Mutating a nanobody against ribosomal protein bS6

The target is small ribosomal subunit protein bS6 from Bacillota.

Target sequence: MREYETMYILDPELDEESINGLVDKFKALIEERGGEVKEIDRWGKRRLAYPISHRKEGYYVVMNFSATPSAAQEMERVFKITTGVLRHIIFRKDK

Starting nanobody, numbered sequentially along the chain: QVQLQESGGGLVQAGGSLRLSCAAAGRLSDNIFFGWFRQAPGKEREFVGTMKWSTGGTYYADSVKGRFIISRDNAKNTVYLQMNSLKPEDTAVYYCAAMTFDRSSNEVPSYWGQGTQVTVSS

Predicted structure:
Amino acid sequence: MREYETMYILDPELDEESINGLVDKFKALIEERGGEVKEIDRWGKRRLAYPISHRKEGYYVVMNFSATPSAAQEMERVFKITTGVLRHIIFRKDK
Amino acid sequence: QVQLQESGGGLVQAGGSLRLSCAAAGRLSDNIFFGWFRQAPGKEREFVGTMKWSTGGTYYADSVKGRFIISRDNAKNTVYLQMNSLKPEDTAVYYCAAMTFDRSSNEVPSYWGQGTQVTVSS
Repeated sequence: MREYETMYILDPELDEESINGLVDKFKALIEERGGEVKEIDRWGKRRLAYPISHRKEGYYVVMNFSATPSAAQEMERVFKITTGVLRHIIFRKDK
Repeated sequence: QVQLQESGGGLVQAGGSLRLSCAAAGRLSDNIFFGWFRQAPGKEREFVGTMKWSTGGTYYADSVKGRFIISRDNAKNTVYLQMNSLKPEDTAVYYCAAMTFDRSSNEVPSYWGQGTQVTVSS
């Protein structure tokens, strides 16, 4: 088990229900693979530092979790293919 | 206010290596992220990689993962981009950026360098 922090940016045009569904999806992905979600912090809509897919804003979520490296890799793969995820970064905290 | 200056760009053969530097002047907070971006003519600015300043943790775009390495020298307030196994597709102007993420702000304040040209010949 390793400690991770991820920041992901969601399409600001998504409604609240869609945002909640995506946040729950990624939480469940980690938990179903034996991980533990420590904290989910929704920073909300923010002006982007640079445009992503012509968007000037994004909905920011920060999640702190423990997981195996394979679970974190799976979450990264799912980030890349999930409609509505504009950007993601994942940092390992215990190093 | 943070001021950034990139250096180390130039012409290099495919397969070669080059190290870019990003010297930061001004106050660096623990919440700052350094990023490397690049822009080829006629294309959108592309994310290359980032470092969380407080921990040194890094994250890379798939197109450069395994070839590029971000490192730092805390004493010099400098972030580096070591570029190995360069390809003609890596030709671009490379930008360093510093971004502050703060829960209390509705913006992501960002500071950008002027860029340094990297040209990879075949």

All structures and binding effects here are computed; none come from measurements.

The Gly57Ser+Asn106Glu variant is predicted to keep about the starting affinity. In CDR2, Ser57 packs on target Phe91, which glycine only grazed, and hydrogen-bonds to the target's Arg92 backbone. In CDR3, Glu106 loses the backbone pairing Asn106 had with target Arg47. Gain and loss may cancel, and the starting sequence remains the working design.

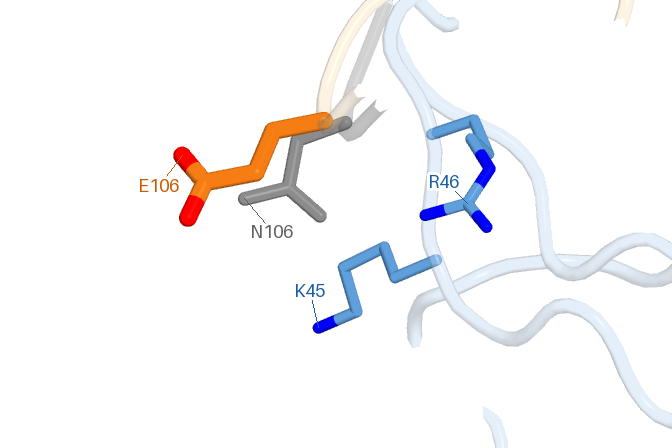
Asn106Glu near target Lys45 and Arg46, with the old side chain gray, the new one orange and target residues blue. Each close-up shows one of several predicted models, with close polar atoms joined by dashes; only those that persist from model to model count as bonds in the text.

Introducing Tyr59Glu+Phe101Asp sharply lowers predicted affinity. Tyr59 in CDR2 was hydrogen-bonding to target Glu76 and His88 and packing on Ile89 and Ile90, while Phe101 in CDR3 lay against target Met7, Trp43 and Tyr60. No reliable complex emerges, plausibly because carboxylates are poor substitutes for rings on largely nonpolar surfaces.

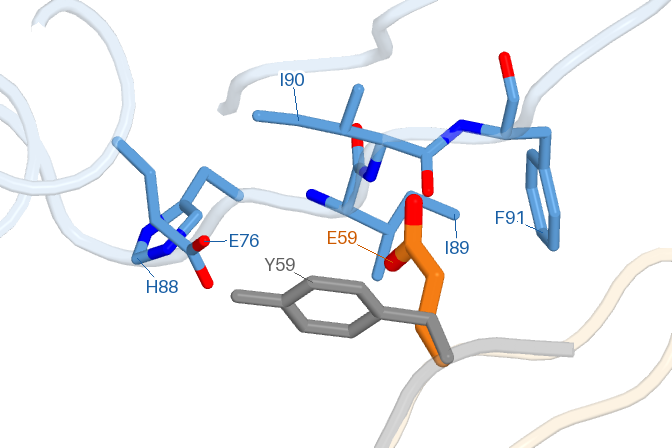
Tyr59Glu overlaid on the earlier pose, with target Glu76, His88 and Ile90.

For Lys52Phe+Arg103Lys, the predicted verdict is a much weaker binder, again without a credible pose. Lys52 in CDR2 had a salt bridge to target Glu5, and Arg103 in CDR3 had one to target Asp41. Lysine preserves the charge and phenylalanine cannot, so I suspect position 52, though the pair doesn't prove it.

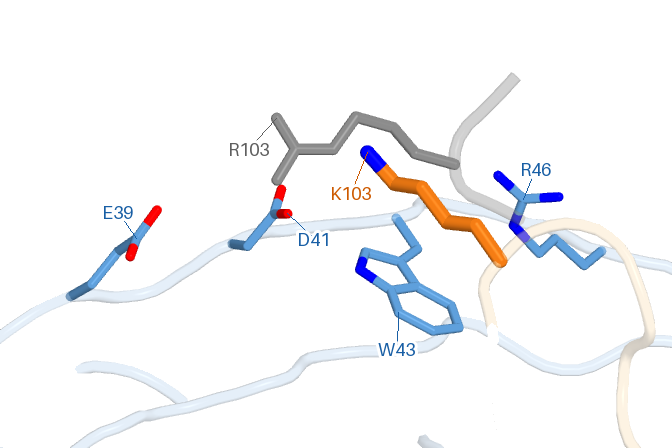
Arg103Lys with target Asp41, Trp43 and Arg46.

The Thr50Lys+Tyr59Asn variant is expected to lose much of its affinity. Thr50 in CDR2 packed on target Phe91, an awkward neighbor for a long, charged lysine, and asparagine probably cannot cover what Tyr59 did. The docking is too uncertain to show new contacts.

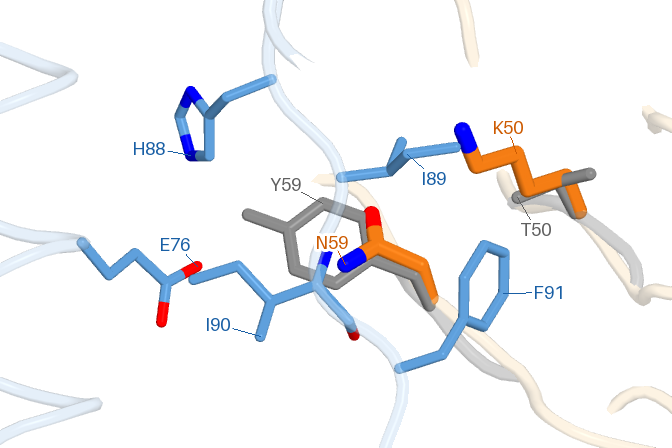
Thr50Lys+Tyr59Asn overlaid on the earlier pose, with target Glu76, Ile90 and Phe91.

Introducing Phe33Tyr+Gly57Asp raises predicted affinity. Tyr33 in CDR1 retains the ring contact with target Phe91 and also reaches Met7. Asp57 now packs on Phe91 too, as does the binder's Tyr59, while its Thr50 picks up target Ile89. Fuller coverage of this hydrophobic patch is the likely benefit, and this becomes the working design.

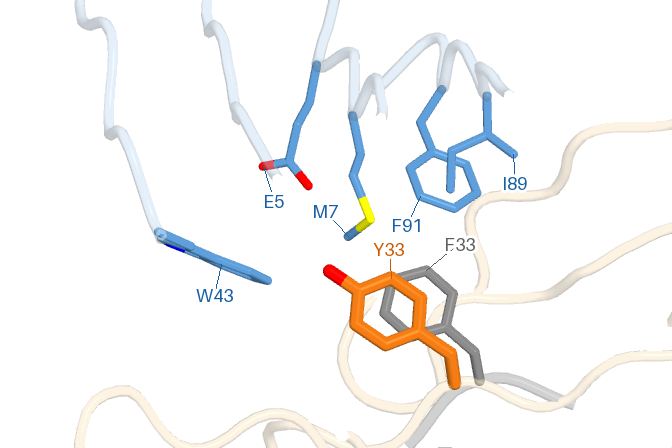
Phe33Tyr with target Met7 and Phe91.

With Tyr33Leu+Tyr59Leu, the modelled result is a badly impaired binder. Both tyrosines were packing on target Phe91, and no dependable pose survives their replacement. Leucine is hydrophobic, but offers neither a flat ring nor the hydroxyl that lets Tyr59 bond to target Glu76.

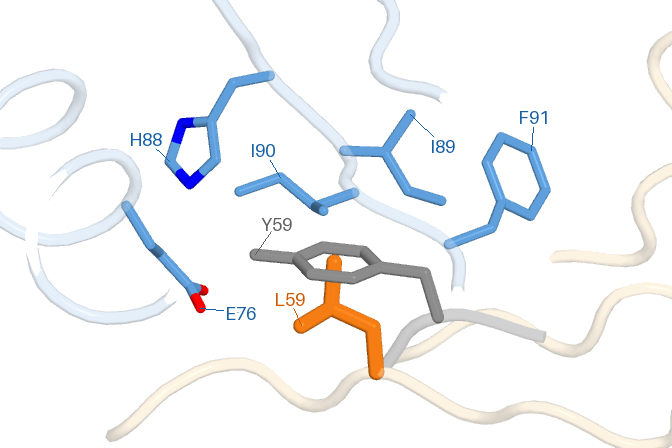
Tyr59Leu with target Glu76, His88 and Phe91.

The Arg103Lys+Ser110Ala variant is predicted to gain affinity and becomes the working design. Lys103 keeps the salt bridge to target Asp41, adding packing on Trp43 and a backbone hydrogen bond to Arg46. Ala110 in CDR3 gives up serine's hydrogen bond to the target's Ala49 backbone but still packs there. Lysine is evidently acceptable at 103, which points to Lys52Phe as the earlier problem.

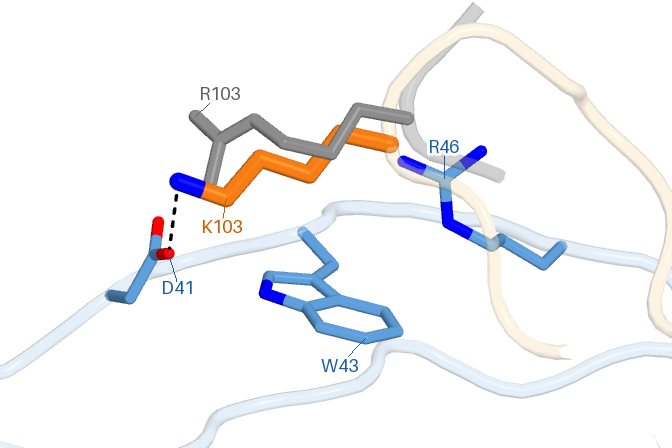
Arg103Lys with target Asp41, Trp43 and Arg46.

Introducing Tyr59Ser+Asp102Ser cuts predicted affinity severely. Ser59 bonds to the target's Ile90 backbone and touches Phe91, but loses tyrosine's hydrogen bonds to Glu76 and His88 and much of its packing. Ser102 in CDR3 gains a backbone hydrogen bond to target Arg46, which aspartate barely reached, but that apparently cannot pay for the missing ring.

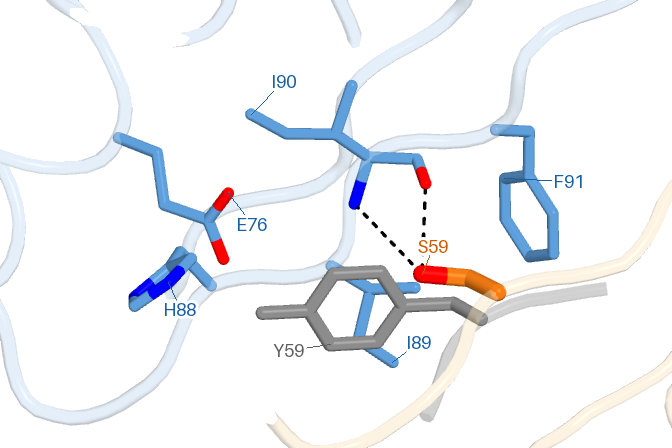
Tyr59Ser with target Glu76, Ile90 and Phe91.

For Ser105Lys+Val108Phe, both in CDR3, the prediction is a stronger binder. Lys105 keeps serine's backbone hydrogen bond to target Arg46. Val108 had packed on target Arg46, Ala49 and Tyr60 and paired with the Arg47 backbone; Phe108 instead sits against Met7, Trp43, Ile89 and Phe91, a hydrophobic cluster that should suit a large ring.

The whole binder shifts. Its Lys52 loses the salt bridge to target Glu5, its framework Phe37 moves from target Tyr50 to Ile89, and its Glu44 and Arg45 reach target Ile52 and Tyr50. This is the new working design.

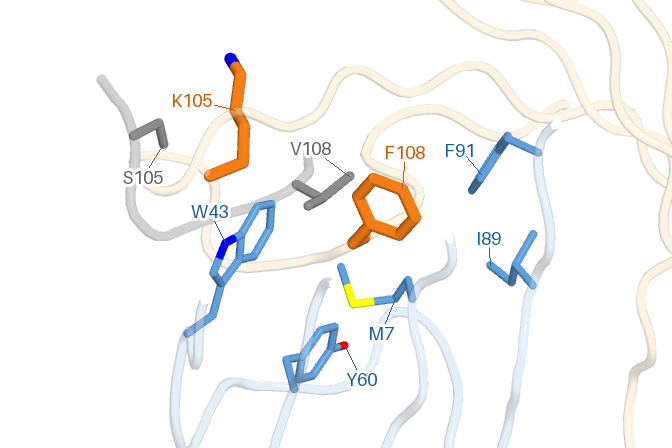
Ser105Lys+Val108Phe, with the old binder overlaid on the new pose, near target Met7, Trp43, Ile89 and Phe91.

The Thr55Glu+Phe101Met variant is expected to lose affinity. Glu55 in CDR2 trades threonine's packing on target Lys95 for a salt bridge to Lys93. Phe101 had spanned target Glu5, Trp43, Val62 and Phe91, whereas Met101 touches just Met7 and Trp43. The binder slides back toward its earlier pose, suggesting that the ring helps hold the newer one.

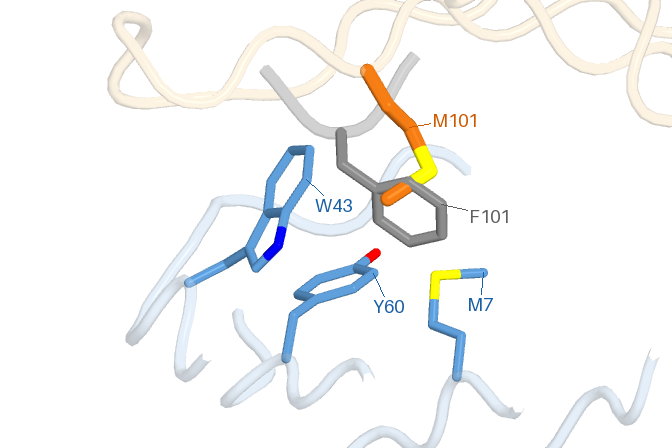
Phe101Met, with the old binder overlaid on the new pose, near target Met7 and Trp43.

Introducing Asp57Gln+Met99Leu greatly reduces predicted affinity. Asp57 had a salt bridge to target Arg92 in the shifted pose; neutral Gln57 bonds to that residue's backbone and packs on Phe91 instead. In CDR3, Met99 packed on target Phe91, but the shorter, branched leucine only brushes Ala49. Either loss could matter.

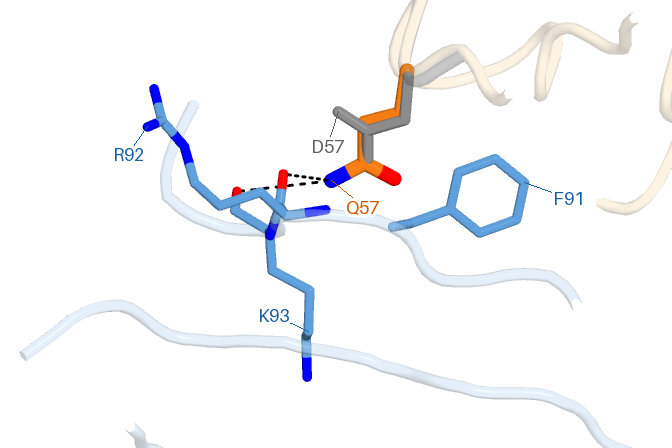
Asp57Gln, with the old binder overlaid on the new pose, near target Phe91 and Arg92.

Tyr59Ile+Glu107Asp comes out as a far weaker predicted binder, with no trustworthy pose. Tyr59 was packing on target Tyr4, Ile90 and Phe91 and bonding to Glu76, a combination isoleucine is unlikely to reproduce. Shortening Glu107 in CDR3 may also cost its packing on target Leu48 and Ala49.

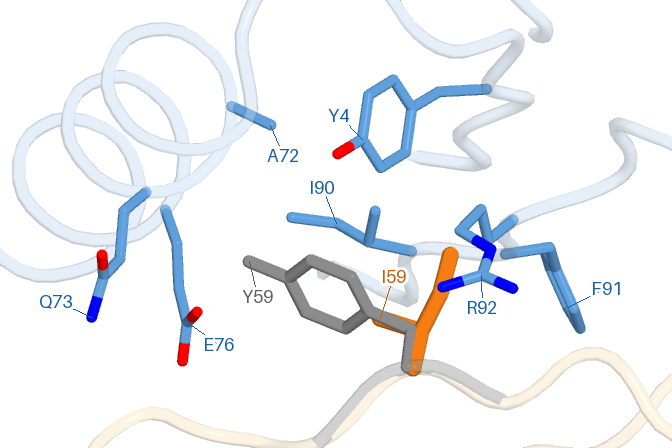
Tyr59Ile overlaid on the earlier pose, with target Tyr4, Glu76, Ile90 and Phe91.

The Tyr59Met+Lys105Arg variant is predicted to lose a great deal of affinity. Arg105 preserves the backbone bond to target Arg46. Met59 keeps target Ile90 but turns to the helix at Ala72 and Gln73, abandoning Tyr4, Phe91 and the Glu76 hydrogen bond. That looks like the main cost, even with a new salt bridge from binder Glu46 to target Lys80.

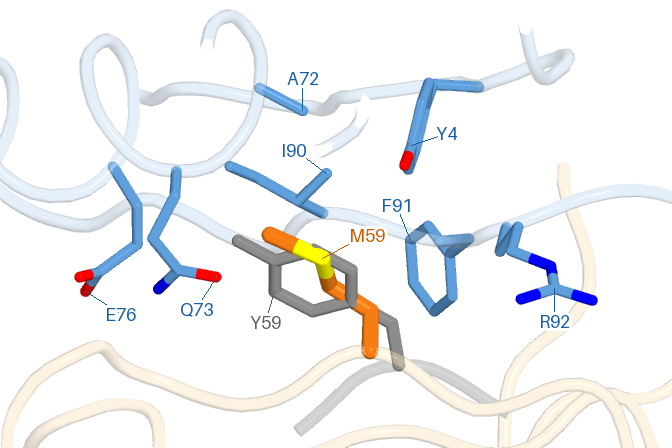
Tyr59Met with target Ala72, Gln73, Glu76 and Ile90.

Introducing Thr58Ile+Phe101Tyr lowers modelled affinity steeply. Position 58 in CDR2 hardly meets the target with either side chain. Tyr101 hydrogen-bonds to and packs on target Trp43 but loses Glu5, Val62 and Phe91, while the binder's Lys103 and Lys105 lose their respective contacts with target Trp43 and Arg46. Accommodating the hydroxyl may displace the loop.

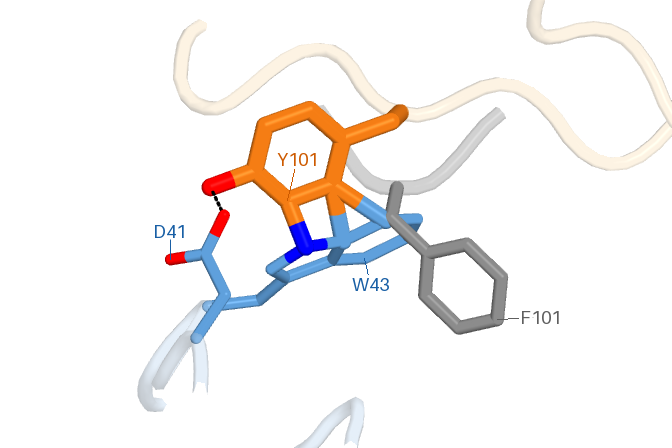
Phe101Tyr, with the old binder overlaid on the new pose, near target Asp41 and Trp43.

For Thr50Tyr+Tyr59Gln, the computed verdict is a heavily impaired binder. Tyr50 still packs on target Phe91 but lacks threonine's hydrogen bond to the Ile90 backbone. Gln59 scarcely reaches target Ile90 and makes none of Tyr59's other contacts. A ring at 50 seems no substitute for one at 59.

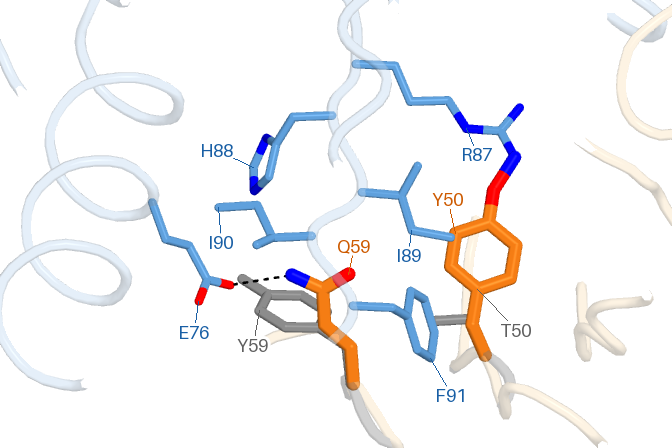
Thr50Tyr+Tyr59Gln, with the old binder overlaid on the new pose, near target Glu76, Ile90 and Phe91.

The Lys52Asp+Phe101Leu variant is expected to bind far more weakly. Asp52 loses lysine's packing on target Lys93 and only skims Ile90. Leu101 keeps target Glu5 and Phe91 but exchanges Trp43 and Val62 for Met7 and Ile89, and the pose shifts. The charge reversal and the lost ring could both contribute.

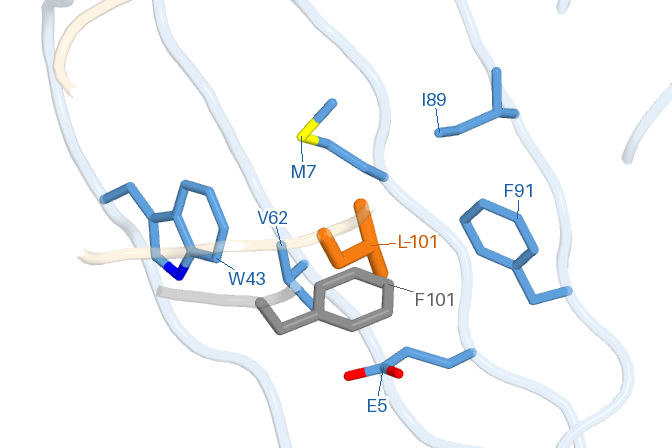
Phe101Leu with target Met7, Trp43, Ile89 and Phe91.

Introducing Asp102Tyr+Phe108Ile lowers predicted affinity. Tyr102 adds a backbone hydrogen bond to target Arg46. Ile108 leaves the hydrophobic cluster and behaves much like the original valine, packing on target Arg46 and Tyr60 and pairing with the Arg47 backbone. The older pose largely returns, supporting the idea that Phe108 drives the shift.

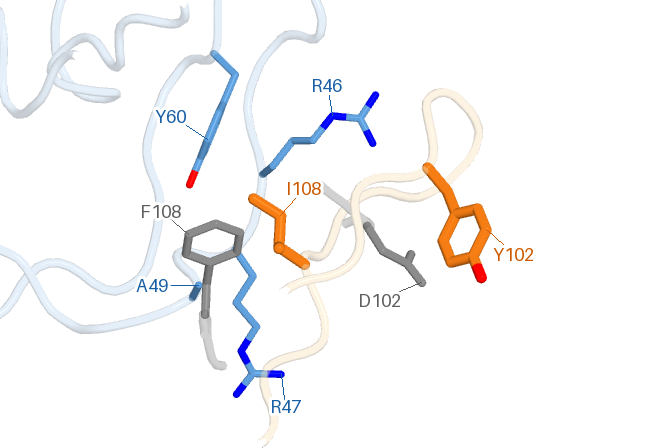
Asp102Tyr+Phe108Ile, with the old binder overlaid on the new pose, near target Arg46, Arg47 and Tyr60.

The best design overall therefore carries Phe33Tyr+Gly57Asp+Arg103Lys+Ser105Lys+Val108Phe+Ser110Ala. It is predicted to bind far better than the start, with a confidently modelled interface.

Final sequence: QVQLQESGGGLVQAGGSLRLSCAAAGRLSDNIYFGWFRQAPGKEREFVGTMKWSTGDTYYADSVKGRFIISRDNAKNTVYLQMNSLKPEDTAVYYCAAMTFDKSKNEFPAYWGQGTQVTVSS

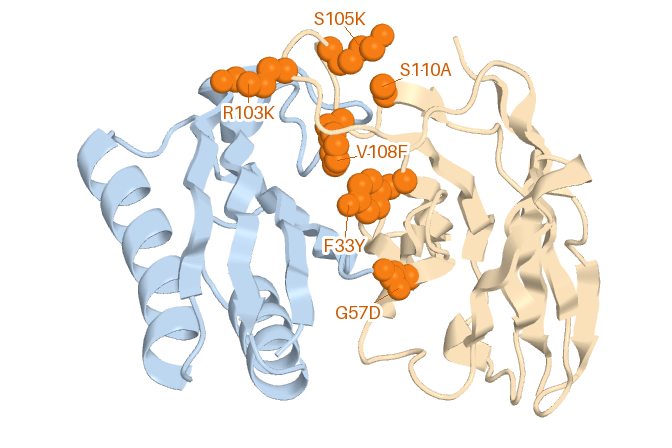
The final complex, with the target pale blue, the binder pale orange and side chains that differ from the start as orange spheres.

The predictions favor aromatic coverage of the target's strands around Met7, Trp43, Ile89 and Phe91, using binder Tyr33, Phe101 and Phe108, supported by Met99 and a compact Thr50. They especially favor Tyr59, which combines broad packing with a hydrogen bond to target Glu76. Around that core, they favor an acid at binder position 57 facing target Arg92, lysine at 103 facing target Asp41, and retaining Lys52. Binder position 105 bonds to target Arg46 through the backbone with each side chain tried.

They disfavor replacing binder Tyr59 with smaller polar or aliphatic residues, replacing Phe101 even with tyrosine, or shrinking Phe108. Mutations came in pairs, so individual assignments remain inferences, but new hydrogen bonds and salt bridges repeatedly fail to compensate when one of these rings loses its contacts.